User: My target is an Importin-11-like protein from Chordata, possibly a single domain: MDFATASSVVLETLTKATSQDQTILKPAEQQLKQWETQPGFYSILVTIFSNHAISLNVRWLAVLYFKNGVDRYWRRTAPNMMIKESPGLIRRRAVTISEI

The starting design is a 94-residue minibinder: MDWEEIIEFFLEILEKMVKNFKEAGIDAEDAIEALRTVFEAFVSLIEDVAEEEGEDPEIYIEYLRDQFPEALAKVADEFARRLLKEARRRRSSQ

Co-folded model of the target and the binder:
């Protein structure tokens, strides 16, 4: 499974996890929990919460799952958090660090 | 909206990432790149949250940027010093 396909699946699952319908919400939350130890999950989360085109509710949820990895799985997730950003996936209006 | 709480939340994540990278033995250069990428992703989120609130995002982005080197200094050891030196050098030399 390539990165673009995995990213779409994670995005759909995060979106389902914002649902008020528990029959949609609960399976989505179970799936996200299983992914917390998988390689590449955290790079996908960063791509999602940096994406201006995605709804803020989903982006905030992506941040919360990212924090879970930092808090709970730090010994297992630190190698998975060597994040490489594709410039084409992120729309930027803001300052890069260099624009001081 | 409580912007100080939001920015402190982001800074805590970054600080814990530094601790995690140090304990995992991740090279400082790779750690800096990951931290910068996550930092820029937080800036993107601040922009859109501020826009939705009808506020100018620049004041909050500048606050996060000003506090980030100081958050790294809280991880007071040689690894944190190297990360802080590299982050400041990259900003000033670009």

How does it sit on the target?

Expert: Its first two helices lie against a mostly helical surface. In binder helix 1, Ile6, Phe9, Phe10, Ile13 and Met17 cover target Trp60, Val63, Phe66 and Lys67, while binder Asn20 and Glu23 reach target Trp74. Helix 2 extends the nonpolar contact, and its Ser44 and Asp48 make polar bonds to target His52 and Arg59. Every structure and binding effect here is a computer prediction, not a measurement.

User: What does E23L/F42M/S44D do as a first step?

Expert: It ranks lower, so the start remains the reference, our best design so far. Leu23 still rests on target Trp74, but Met42 only grazes target Phe49, and Asp44 loses serine's hydrogen bonds to target Ser50, His52 and Arg59. The looser helix 2 contacts may outweigh a new salt bridge from binder Glu12 to target Lys67.

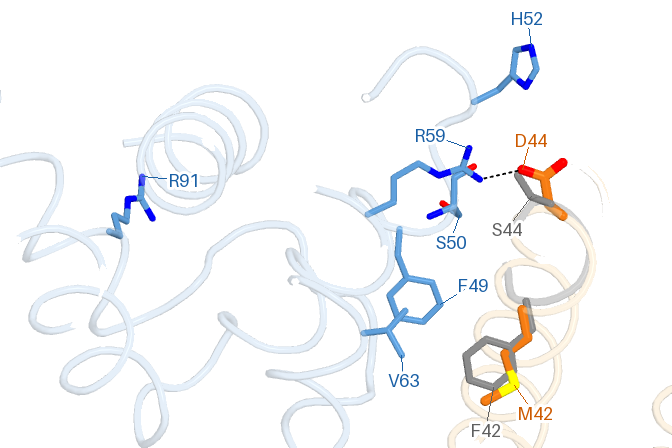
S44D and F42M near target Phe49, Ser50, His52 and Arg59, with old side chains gray, new ones orange and target residues blue. In every panel, a dashed line is a polar contact in that particular model; the discussion ignores those that don't recur across predictions.

User: And A41D/E52D/R91K?

Expert: This is predicted to be severely damaging. Ala41 originally lies against target Phe49 and Ser50, Glu52 meets target Leu56, and binder Arg91 has no stable contact. The variant cannot be placed reliably, so its contacts are unknown, though burying a charge at position 41 could be costly.

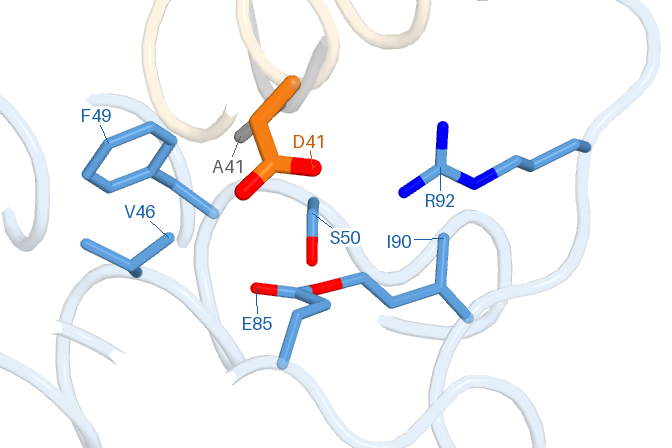
A41D overlaid on the reference pose, near target Val46, Phe49 and Ser50.

User: How does N20L/E40D/R91V fare?

Expert: It ranks far lower. Leu20 stays against target Trp74 but cannot make asparagine's hydrogen bond to the backbone of target Val70. Binder positions 40 and 91 have no lasting target contact before or after. These modest differences do not clearly explain so large a drop.

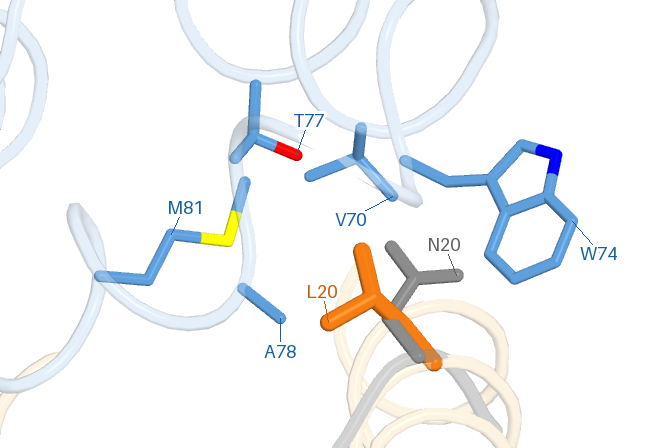
N20L beside target Val70 and Trp74.

User: What about F10E/F39W/V49F?

Expert: The changes are predicted to be tolerated, with no clear gain, so the reference stays. Glu10 still meets target Trp60, binder Phe49 covers target Leu56 and Trp60 as valine does, and position 39 remains out of contact. Binder Phe9 gains packing on target Trp60 and Leu64, perhaps offsetting contacts lost at binder Ser44 and Asp48.

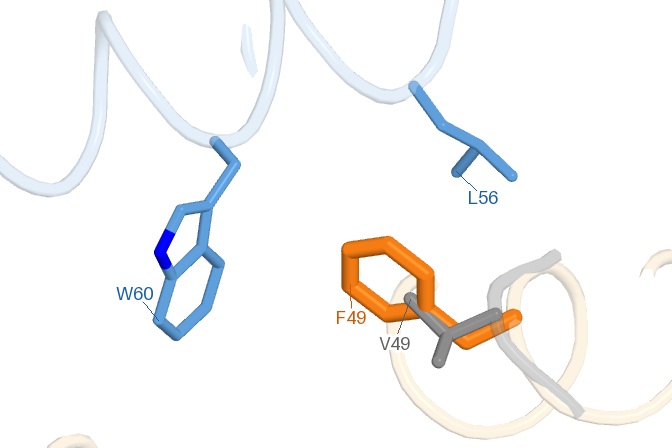
V49F by target Leu56 and Trp60, with the old binder overlaid on the new pose.

User: What happens with M1P/N20T/A24V?

Expert: This step is predicted to be advantageous and becomes the reference. In helix 1, Thr20 gives up the hydrogen bond to target Val70 but nestles against target Trp74 and Arg75, which Val24 now brushes too. Binder Glu23 and Glu12 gain salt bridges to target Arg75 and Lys67, respectively. Position 1 stays out of contact. A closer fit around target Arg75 may explain the gain, though no single change can be credited.

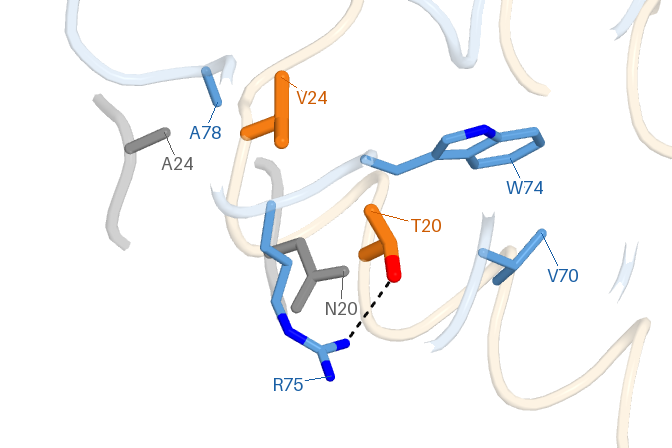
N20T and A24V near target Val70, Trp74 and Arg75.

User: From there, what does E47D/D48G do?

Expert: It is predicted to be strongly deleterious. Position 47 skims target His52 either way. Asp48, however, hydrogen-bonds to that histidine and pairs with target Arg59, and glycine has no side chain to do either. Losing that carboxylate from helix 2 is the likeliest cause.

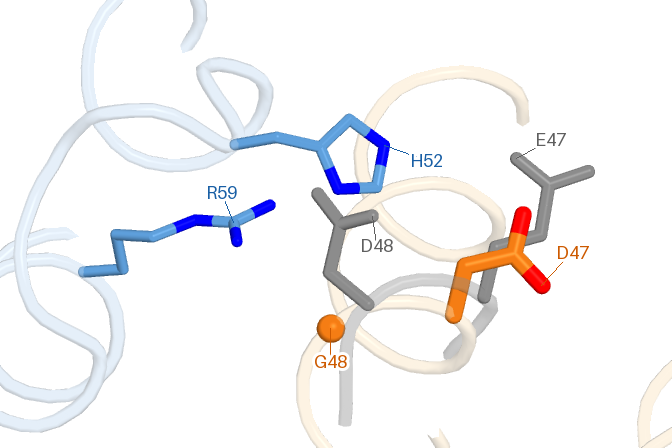
D48G and E47D by target His52 and Arg59, with the old binder overlaid on the new pose.

User: How about A34L/R65E?

Expert: The pair ranks lower. In helix 2, Ala34 sits against target Ile90, whereas Leu34 reaches target Trp74, and binder Ser44 loses its hydrogen bond to target His52. Position 65, in helix 3, stays off the interface. The larger leucine may disturb how helix 2 settles.

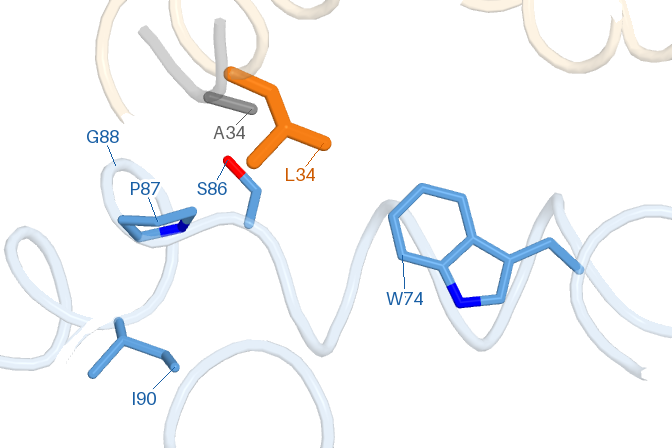
A34L near target Trp74 and Ile90.

User: And A34M/V38I?

Expert: A damaging effect is predicted. Met34 trades target Ile90 for Met81, while Ile38 keeps valine's contacts with target Val46 and Phe66. Binder Asp30 loses its salt bridge to target Arg91, and binder Ser44 its packing against target Ser50. Added bulk may again suit this stretch poorly.

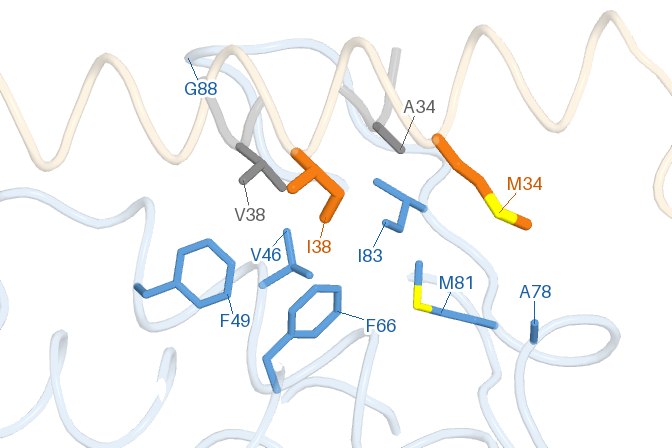
V38I and A34M among target Val46, Phe66 and Met81.

User: Where does E23M/V24A/D27E land?

Expert: It ranks much lower. Met23 lies on target Trp74 in place of glutamate's salt bridge to target Arg75, and both Ala24 and Thr20 lose touch with that arginine. Loop position 27 remains uninvolved. This suggests that engaging target Arg75 matters, although the bridge from binder Asp30 also disappears.

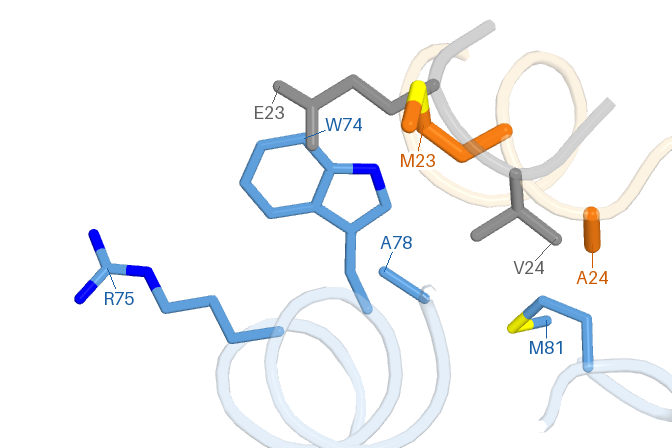
V24A and E23M beside target Trp74 and Arg75.

User: What is the outcome of E33N/D48N?

Expert: It is predicted to be highly deleterious, and no dependable binding arrangement emerges. In the reference, Glu33 only grazes target Arg91, while Asp48 holds target His52 and Arg59. Asparagine is similar in size to aspartate but cannot form a salt bridge, so the charge at position 48 probably matters.

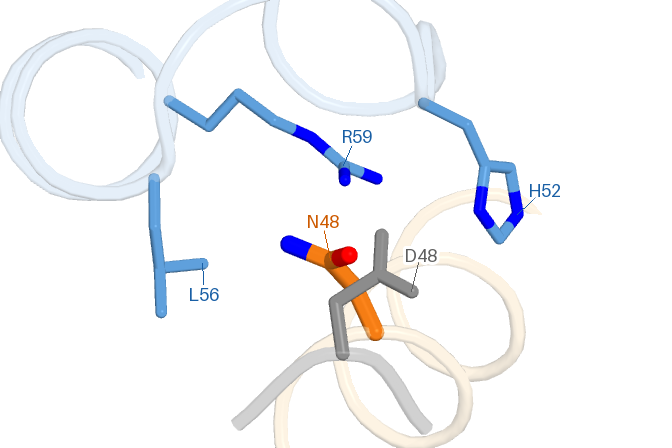
D48N with target His52, Leu56 and Arg59.

User: What about F21T/E23R/D30E?

Expert: This variant ranks far lower. The binder shifts, and position 21 loses target Trp74, position 23 target Arg75, and position 30 target Arg91. Removing an aromatic ring and putting a positive charge near an arginine are both plausible causes.

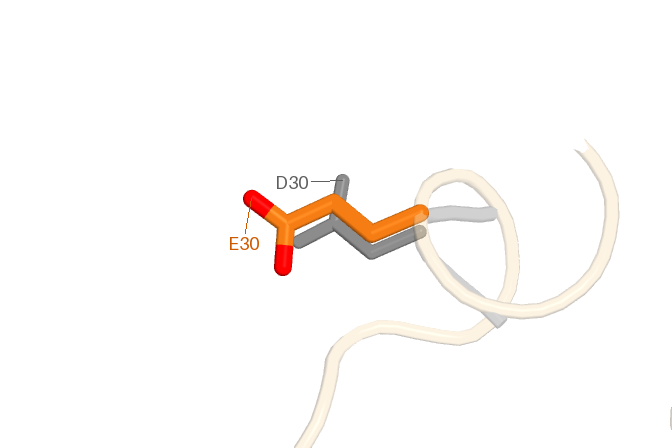
D30E with the old binder overlaid on the new pose and no target residue near enough to draw.

User: How does T37L/A41G compare?

Expert: It ranks higher and becomes the reference. In helix 2, Leu37 settles on target Ile83, whereas threonine meets target Ile90. Gly41 keeps only a trace of alanine's contact with target Phe49 and Ser50, and binder Phe42 gains target Val63. Improved nonpolar packing may outweigh losses such as the hydrogen bond from binder Ser44 to target His52, but the two changes cannot be separated.

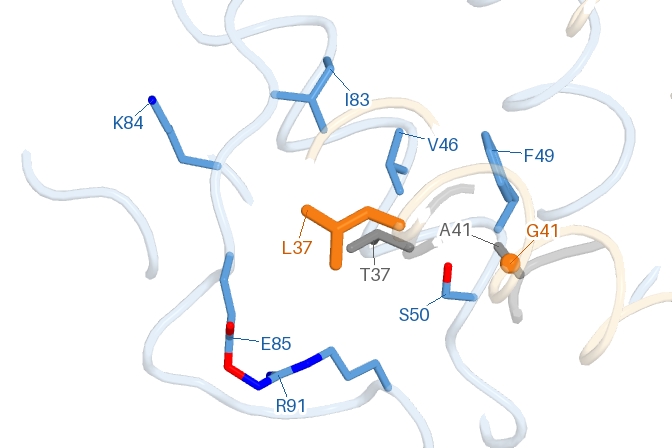
T37L and A41G near target Phe49, Ser50 and Ile83, with the old binder overlaid on the new pose.

User: What does V38F/D48E do to that design?

Expert: The prediction is severely damaging, with the binder's placement uncertain. Phenylalanine may crowd the spot where Val38 meets target Phe66. Glutamate keeps the charge of Asp48 but may be too long to align with target His52 and Arg59. Either could be responsible.

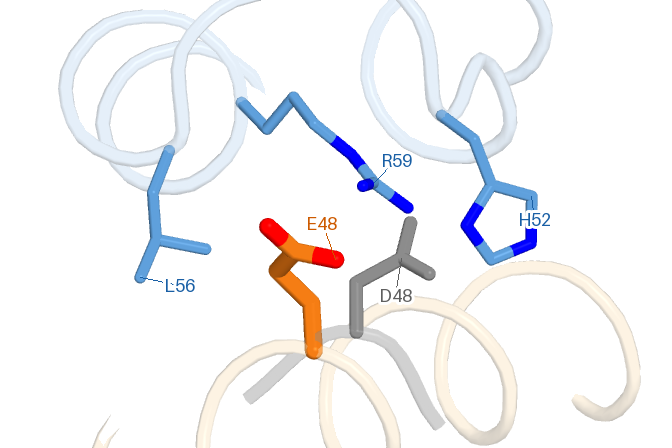
D48E near target His52, Leu56 and Arg59.

User: And E23V/D48Y?

Expert: It ranks much lower. Val23 hardly reaches target Arg75, and Tyr48 leans on target Leu56 instead of bonding to target His52 and Arg59. Each change removes a salt bridge, which nonpolar contact apparently fails to replace.

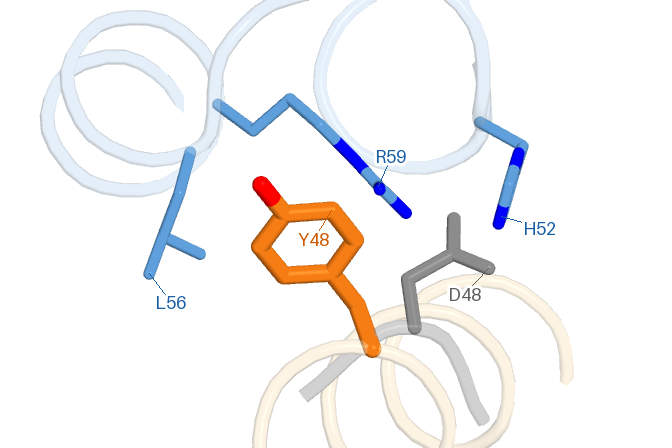
D48Y beside target His52, Leu56 and Arg59.

User: How does F9T/K16G/D30E fare?

Expert: It is predicted to be about neutral and is not carried forward. Thr9 keeps target Trp60 but loses target Val63 and Lys67. Gly16 drops both a salt bridge to target Asp71 and a like-charge encounter with target Lys67, which may cancel out. Position 30 switches its salt bridge from target Lys84 to Arg91. Binder Pro1 and Glu5 now meet target Trp60, possibly compensating for lost packing.

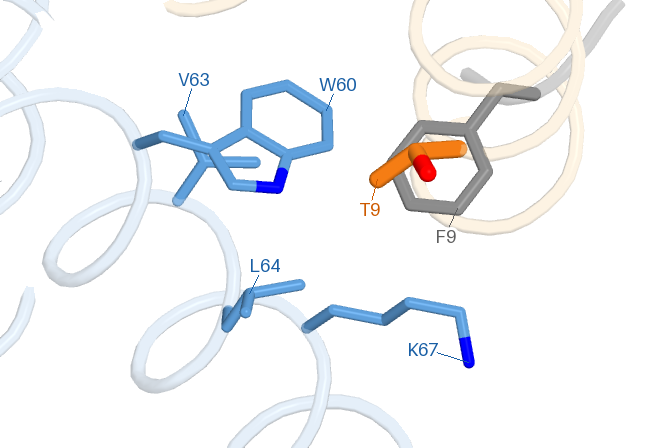
F9T among target Trp60, Val63, Leu64 and Lys67.

User: What about F21W/E33K/V43P?

Expert: This is predicted to be strongly deleterious. The binder moves, and Trp21 loses phenylalanine's contact with target Trp74. Lys33 removes a like-charge pairing with target Glu85 but finds no partner. Position 43 has no stable target contact either way, yet proline there could distort helix 2.

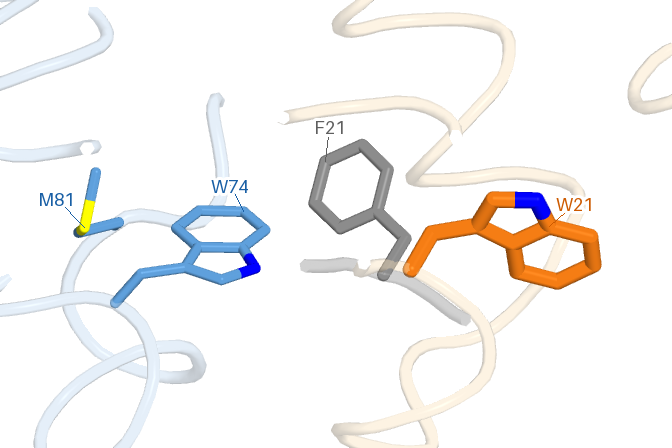
F21W near target Trp74 and Met81.

User: Which design is best overall?

Expert: The one carrying M1P/N20T/A24V/T37L/A41G, which ranks higher than the start and has a confidently predicted interface: PDWEEIIEFFLEILEKMVKTFKEVGIDAEDAIEALRLVFEGFVSLIEDVAEEEGEDPEIYIEYLRDQFPEALAKVADEFARRLLKEARRRRSSQ

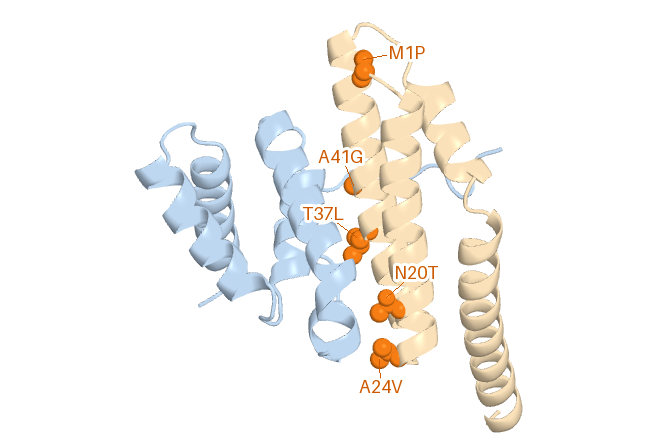
The final complex, with the target pale blue, the binder pale orange and side chains that differ from the start as orange spheres.

User: So what does this target want from a binder?

Expert: The predictions favor a nonpolar face supported by well-placed acidic residues. Binder Ile6, Phe9, Phe10, Ile13, Met17, Val38, Phe42 and Leu45 cover the patch around target Phe49, Trp60, Val63 and Phe66. Binder Thr20 and Phe21 meet target Trp74, and Leu37, introduced with Gly41, meets target Ile83. Binder Asp48 engages target His52 and Arg59, and Glu23 pairs with target Arg75. Every variant replacing either acid ranks lower, though always alongside other changes.

Binder positions 9, 10, 16 and 49 appear more forgiving. Elsewhere, the predictions favor keeping positions 34, 38 and 41 small, and avoiding a charge at 41, the loss of Phe21 or a proline within helix 2.